A binder at this site on HicB, a bacterial protein annotated as a pilus assembly protein, has to cover nonpolar helical side chains while also satisfying the polar groups among them. Burying leucine and isoleucine is generally favorable, but taking water from a backbone carbonyl is costly unless a hydrogen bond replaces it.

Target sequence: MNSKHQKTLQAVFAKPISATIEWRRIELLLIGIGCQCVEGEGSRVSFLMNCHRLDLHRPHPGKEAKRYQVKDVQSFLVLIGVKP

Starting nanobody: QVQLQESGGGLVQPGGSLRLSCAASGSTLKIYASGWYRQTPGNQRELVATIFGAGFPFYADSLKGRFTISRENAENTVYLQMNSLKPEDTAIYYCKYVFERRRGRFDQYWGQGTQVTVSS

Modelled complex:
């Protein structure tokens, strides 16, 4: 299965940590998995899954998630039970 | 308004099977994803499985191989086939639908929950 969501999930778990993943793909993956997306002030955004919370900043002006954000997304996915 | 009808829960012996279903009505919006979650007393609701509108499923790692999610597009119904059930699978199972209102905007709805009890 080579869906965009599967590719995004695989990319988030890539070694070494990727710097080329488009931020929008991460948002769409997390929403589809069931996370609530909550807008904060400025570029702040939170993803909520039950008691688990991931706080991030949308990249600006670029479109790619930074490596530390991808690591945080990876850790959050493991915490909520999602692996490639 | 969106309505979710869950069914298929109940009491089953260890090693048994159940098939949960959740039909969505009251919306003309495209289904982005739908899935199943479960909750035991004193614990947080946890992901079981979700399936995207294109039919791609995701499973909680601990449940791979025993549970299968599927969707019937013509009826806007998502199913969870649960096999080889164990007492630790006892929980309230909730369905959830995510609809795309417009690009980048989503509405999410939870079912009321259905009890699954695995006991001899």
């Amino acid at each position: 299965m080579n869906s965009k969501h599967q590719k995004t999930l695989q990319a988030v778990f890539a070694k070494p940590i990727s710097a080329t993943i488009e931020w929008r793909r991460i948002e769409l993956l997390l929403i589809g998995i069931g996370c609530q997306c909550v807008e904060g002030e400025g570029s702040r955004v939170s993803f909520l899954m039950n008691c688990h919370r991931l706080d991030l900043h949308r990249p600006h002006p670029g479109k790619e998630a930074k490596r530390y954000q991808v690591k945080d997304v990876q850790s959050f996915l493991v915490l909520i039970g999602v692996k490639p | 308004q969106v309505q979710l009808q869950e069914s298929g829960g109940g009491l089953v012996q260890p090693g048994g099977s159940l098939r949960l279903s959740c039909a969505a009505s009251g919306s003309t919006l495209k289904i982005y994803a739908s899935g199943w979650y479960r909750q035991t007393p004193g614990n947080q609701r946890e992901l079981v499985a979700t399936i995207f509108g294109a039919g791609f499923p995701f499973y909680a790692d601990s449940l791979k191989g025993r549970f299968t999610i599927s969707r019937e597009n013509a009826e806007n119904t998502v199913y969870l086939q649960m096999n080889s059930l164990k007492p630790e699978d006892t929980a309230i199972y909730y369905c959830k639908y995510v609809f795309e209102r417009r690009r980048g905007r989503f509405d999410q709805y939870w079912g009321q929950g259905t009890q699954v009890t695995v006991s001899s």

Numbering runs sequentially along each chain, without an antibody scheme. The nanobody began with CDR1 and CDR2 against the target's helices, CDR3 near target L28 to C35, and its framework against target M49 to C51, G81 and K83. Every structure and binding effect described here was predicted by computation, and none was measured.

## Mutant 1

F52->M + A54->D + Q108->H raised predicted affinity and became the working design. In CDR2, M52 stayed against target H5 and G32 but left L29, while D54 hydrogen-bonded to target S3, where alanine had made no steady contact. In CDR3, H108 traded a bond to the target's C35 backbone for packing on Q36. Binder T50 lost its bond to the target's G32 backbone.

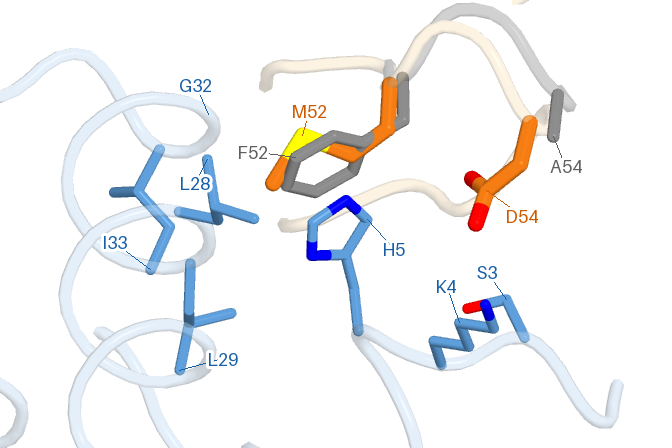
F52->M and A54->D near target S3, H5, L29 and G32, with old side chains gray, new ones orange and target residues blue. Dashes in these pictures mark polar contacts in a single prediction; only those that persist from model to model count as bonds in the text.

## Mutant 2

D54->G weakened the modelled interaction. Glycine had no steady target contact, and the bond to target S3 disappeared. This single mutation suggested that the aspartate, a good acceptor for a serine hydroxyl, was contributing.

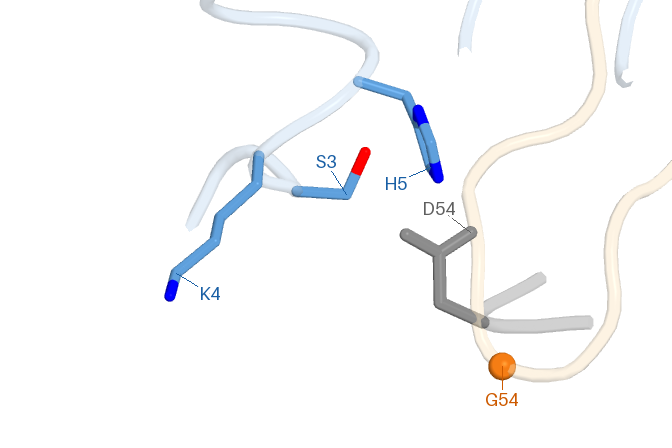
D54->G beside target S3, K4 and H5.

## Mutant 3

Y32->D + T50->W + R103->Y ranked far lower, with no reliable binding pose. Binder Y32, in CDR1, had bonded to the target's L28 backbone and covered L28, I31 and G32. T50 had rested on target I33, and R103 had only grazed R24. Charge on a nonpolar patch or bulk at position 50 could each have been responsible.

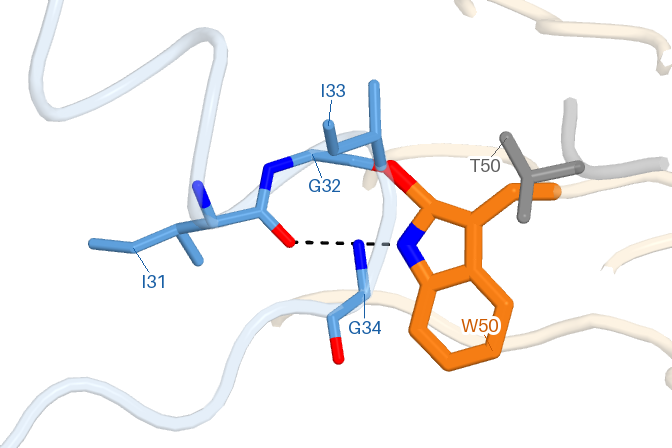
T50->W beside target I31 to G34.

## Mutant 4

Y32->F + T50->P + D54->Y was predicted to be very harmful, and the pose became uncertain. Phenylalanine lacked the hydroxyl suited to bonding with the target's L28 backbone, proline may have distorted the strand facing target I33, and the aspartate partnering target S3 was gone.

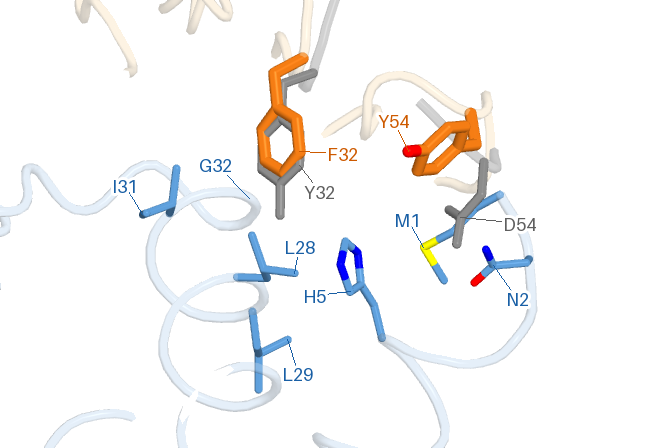
Y32->F and D54->Y near target M1, H5, L28 and I31.

## Mutant 5

F106->W left predicted affinity about the same and was not kept. Both rings lay on target L28 and I31, so the larger CDR3 side chain apparently found nothing more to use.

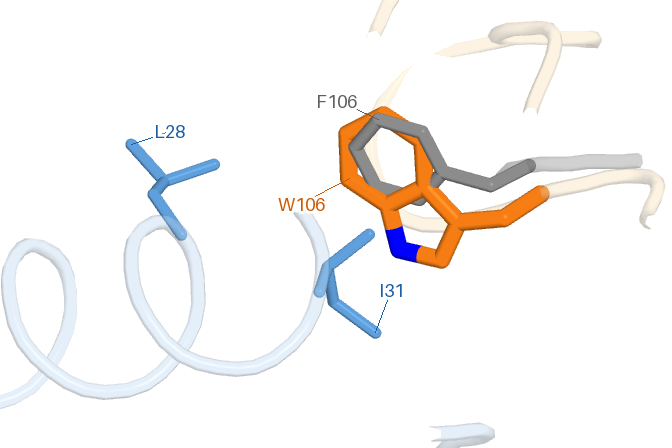
F106->W beside target L28 and I31.

## Mutant 6

F56->Y + F106->V was predicted to be harmless but no improvement, and was not adopted. F56 had packed on target S3 and Q6, whereas Y56 merely brushed Q6, L9, V82 and K83. V106 kept target I31 but lost L28.

The pose shifted: binder Y32 and A33 lost packing, framework Y37 moved its bond from the target's I33 backbone to G34, and L47 engaged target M49 and N50. These gains may have offset the losses.

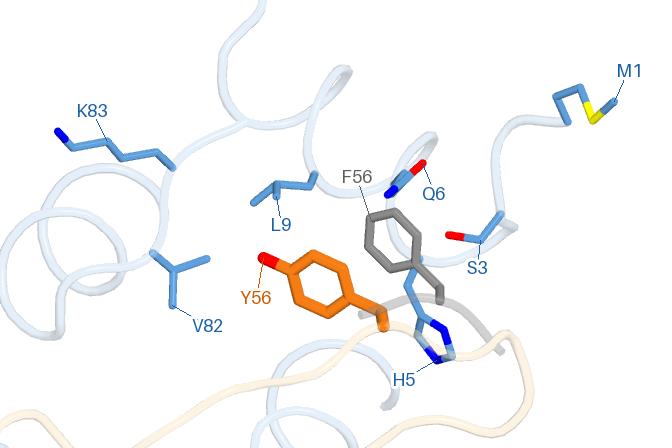
F56->Y among target S3, Q6, L9, V82 and K83.

## Mutant 7

With Y59->H + V98->I the modelled interaction got stronger, and both were carried forward. In CDR3, I98 packed on target I31, which the shorter valine had hardly reached. Position 59 made only glancing contact with target G81 before and after. Binder M52 also gained packing on target I33, and H108 a bond to Q36. Better nonpolar coverage is a plausible explanation, though neither mutation was tested alone.

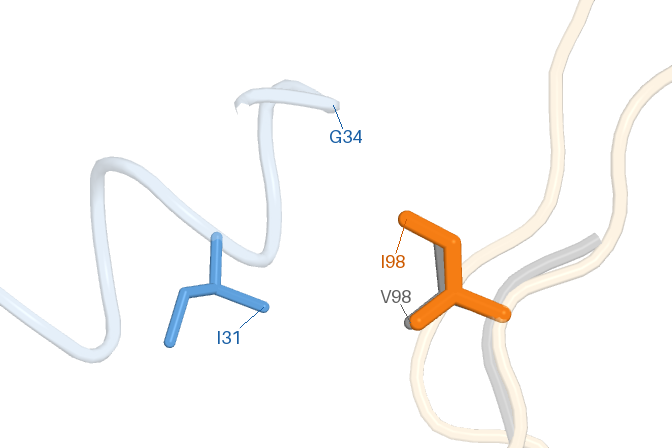
V98->I beside target I31 and G34.

## Mutant 8

F58->Y + K96->Y + H108->Y sharply lowered predicted affinity. Y58 left target L29 and I33 and bonded to the K83 backbone. Y96 exchanged lysine's bond to the target's G34 backbone for bonds to G32 and I33, and Y108 packed on target C35 and Q36 without bonding to Q36.

Framework Q44 gained a bond to target H52, but T50 lost target I33, and D61 lost its backbone bond to target G81 and salt bridge to K83. The tyrosines may have made their contacts by displacing more valuable ones.

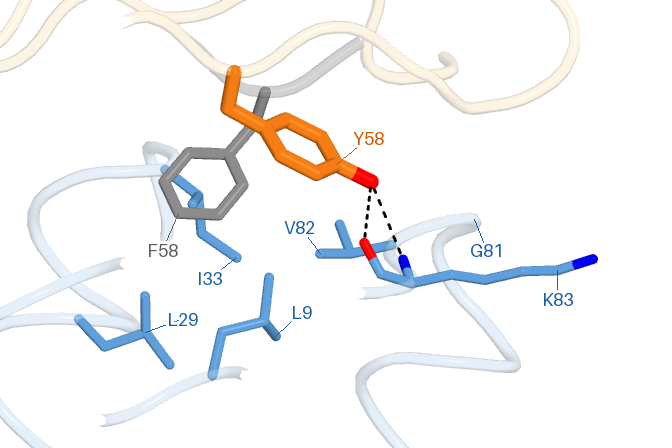
F58->Y among target L9, L29, I33, V82 and K83.

## Mutant 9

T50->K + H108->R ranked much lower and gave no dependable pose. Long, positively charged side chains replaced a threonine against target I33 and a histidine bonded to target Q36. Burying lysine beside isoleucine was probably costly, although arginine may have contributed.

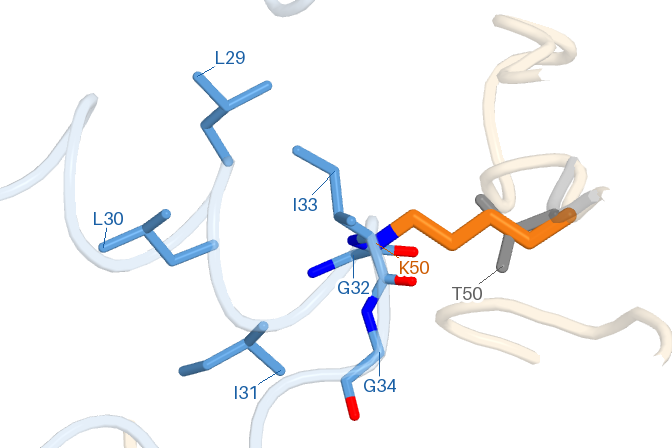
T50->K laid onto the earlier design's pose, near target G32 and I33.

## Mutant 10

F58->V gave much higher predicted affinity and became the working design. The ring had touched target L9, L29, I33 and V82, while valine touched only V82, and binder F106 lost target L28.

However, binder T50 regained its bond to the target's G32 backbone, F56 packed on target L9, and framework K64 bonded to the target's K83 backbone. The ring had probably kept its neighbors from settling, a reminder to judge a side chain by its surroundings as well as its own contacts.

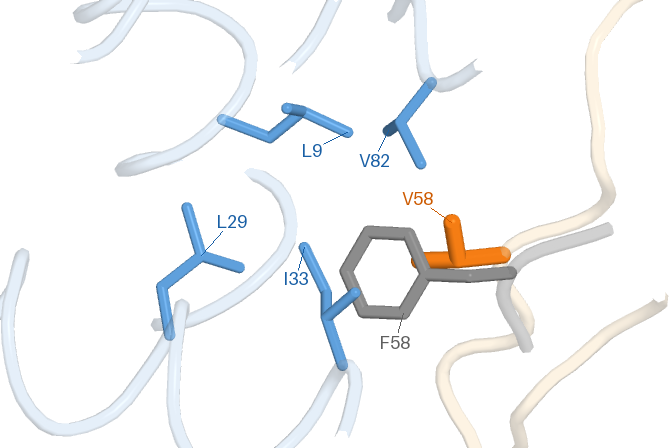
F58->V among target L9, L29, I33 and V82.

## Mutant 11

Predicted affinity fell steeply with F56->E + G104->Y + F106->V, and no trustworthy pose emerged. F56 had covered target M1, S3, H5, Q6 and L9, a role poorly suited to glutamate. G104 had skimmed target R24, and F106 had lain on I31. Since V106 was tolerated in mutant 6, the other mutations seemed likelier causes.

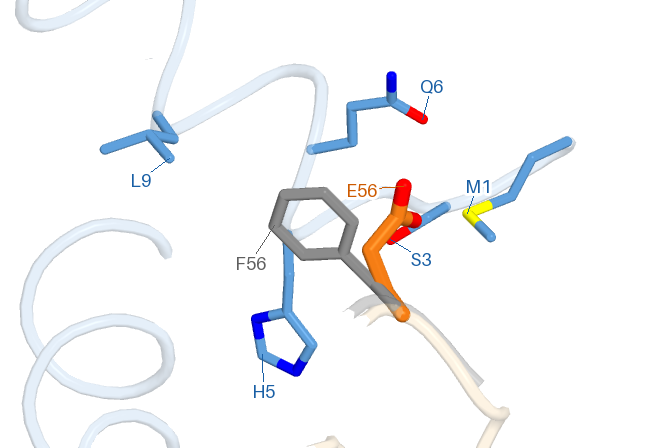
F56->E laid onto the earlier design's pose, near target M1, H5, Q6 and L9.

## Mutant 12

M52->T + G55->L was predicted to be harmful. The shorter T52 retained target H5 and G32 but lost I33, and position 55 had no steady contact either way. Binder Y32 gained a bond to target H5, but T50 and D54 lost theirs to target G32 and S3, suggesting that CDR2 sat less well.

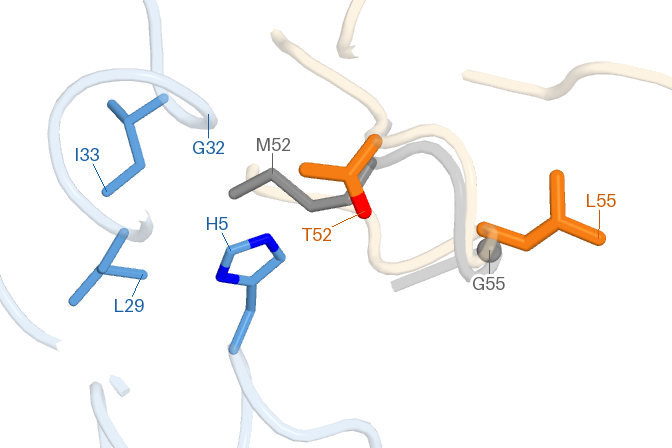
M52->T and G55->L near target H5, G32 and I33.

## Mutant 13

Y32->P + A33->P + D54->Q ranked far below the working design, without a credible pose. Binder Y32 had engaged target L28, I31 and G32, A33 had rested on G32, and D54 had bonded to S3. Adjacent prolines may have reshaped CDR1, besides removing its ring.

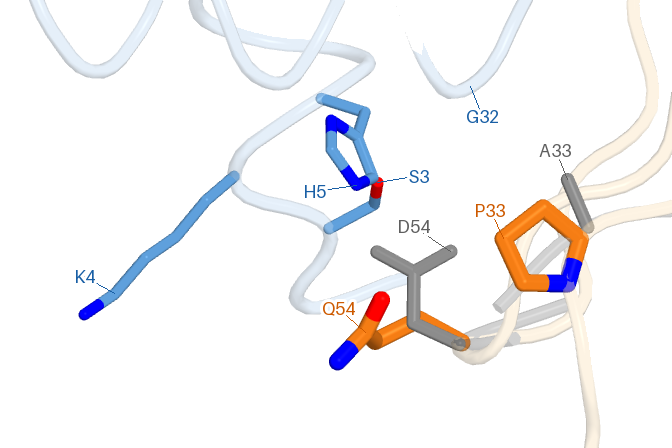
D54->Q and A33->P laid onto the earlier design's pose, near target S3 and G32.

## Mutant 14

V58->P + I98->S + F106->S made the modelled interaction much weaker and left the pose unresolved. Small, polar serines replaced both CDR3 side chains covering target I31, probably exposing it, while proline replaced the valine against target V82.

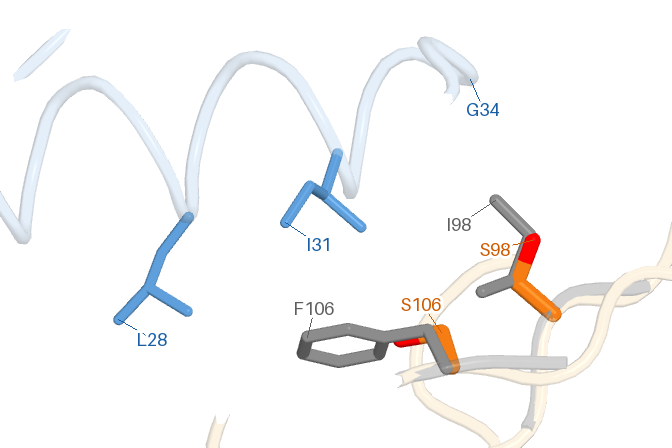
F106->S and I98->S laid onto the earlier design's pose, near target L28 and I31.

## Mutant 15

T50->L alone lowered predicted affinity greatly. Leucine still packed on target I33 but could not supply threonine's hydrogen bond to the target's G32 backbone. The site seemed to need a small side chain with a hydroxyl, consistent with the poor showing of mutants carrying tryptophan, proline or lysine there.

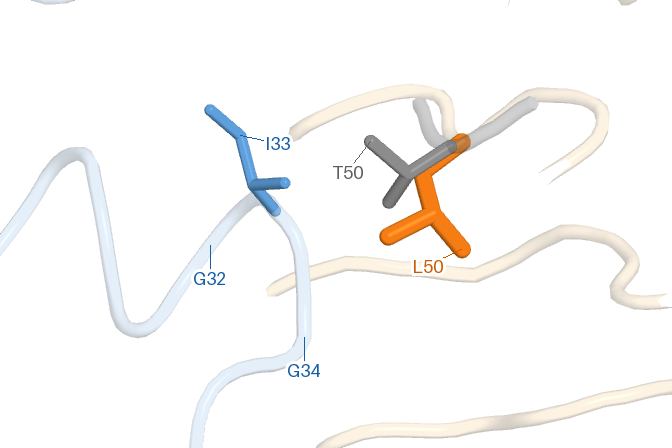
T50->L beside target G32, I33 and G34.

## Mutant 16

D54->Y + F56->Y + G104->Q ranked lower. Y54 lost steady contact with target S3, and Y56 kept target H5 and Q6 but not M1, S3 or L9. Q104 only skirted target R24 and L28. Binder M52 and F106 reached target L29 and L28, respectively, apparently too little to make up for the looser hold near the target's N-terminus.

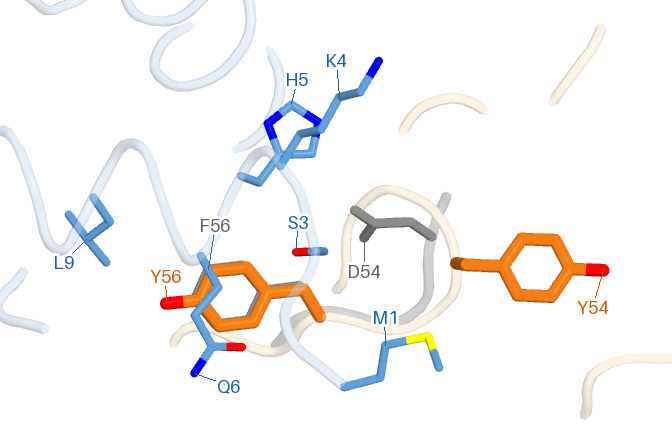
F56->Y and D54->Y near target M1, S3, H5, Q6 and L9.

## Mutant 17

M52->H + V58->I + H108->K was predicted to be severely harmful, and no convincing pose was found. The original side chains had packed on target H5, G32 and I33 (M52), V82 (V58) and Q36 (H108). Added polarity, bulk or charge could each have mattered, and the contacts did not distinguish them.

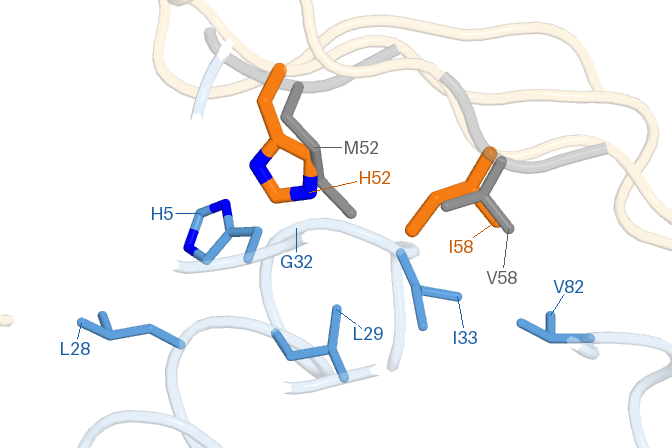
M52->H and V58->I laid onto the earlier design's pose, near target H5, I33 and V82.

## The final design and what the target favors

Mutant 10 was the overall best, ranking far above the start with a confidently predicted interface. It carried F52->M + A54->D + F58->V + Y59->H + V98->I + Q108->H.

Final sequence: QVQLQESGGGLVQPGGSLRLSCAASGSTLKIYASGWYRQTPGNQRELVATIMGDGFPVHADSLKGRFTISRENAENTVYLQMNSLKPEDTAIYYCKYIFERRRGRFDHYWGQGTQVTVSS

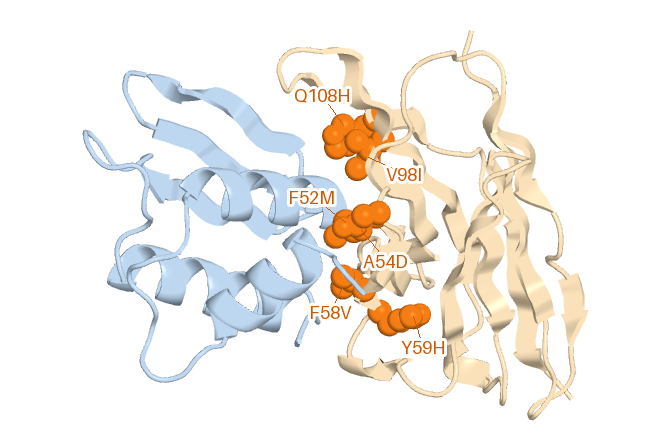
The final complex, with the target pale blue, the binder pale orange and side chains that differ from the start as orange spheres.

The predictions favored hydrogen bonds to the target's backbone, surrounded by well-fitted nonpolar packing. Single mutations gave the firmest guidance: threonine at binder position 50 for target G32 and I33, aspartate at 54 for target S3, and compact valine at 58 against target V82.

Combined mutations gave softer support to binder M52 over target G32 and I33, F56 along the target's N-terminal region, and Y32 and I98 covering target I31. Position 106 accepted several nonpolar side chains. Binder K96, H108 and the framework's Y37, R45, D61 and K64 completed the interface, but their individual contributions were not isolated.

The modelled results argued against larger side chains at 50 and a ring at 58. More tentatively, they disfavored prolines at contact positions, and charged or small polar residues in place of the side chains covering the target's helices.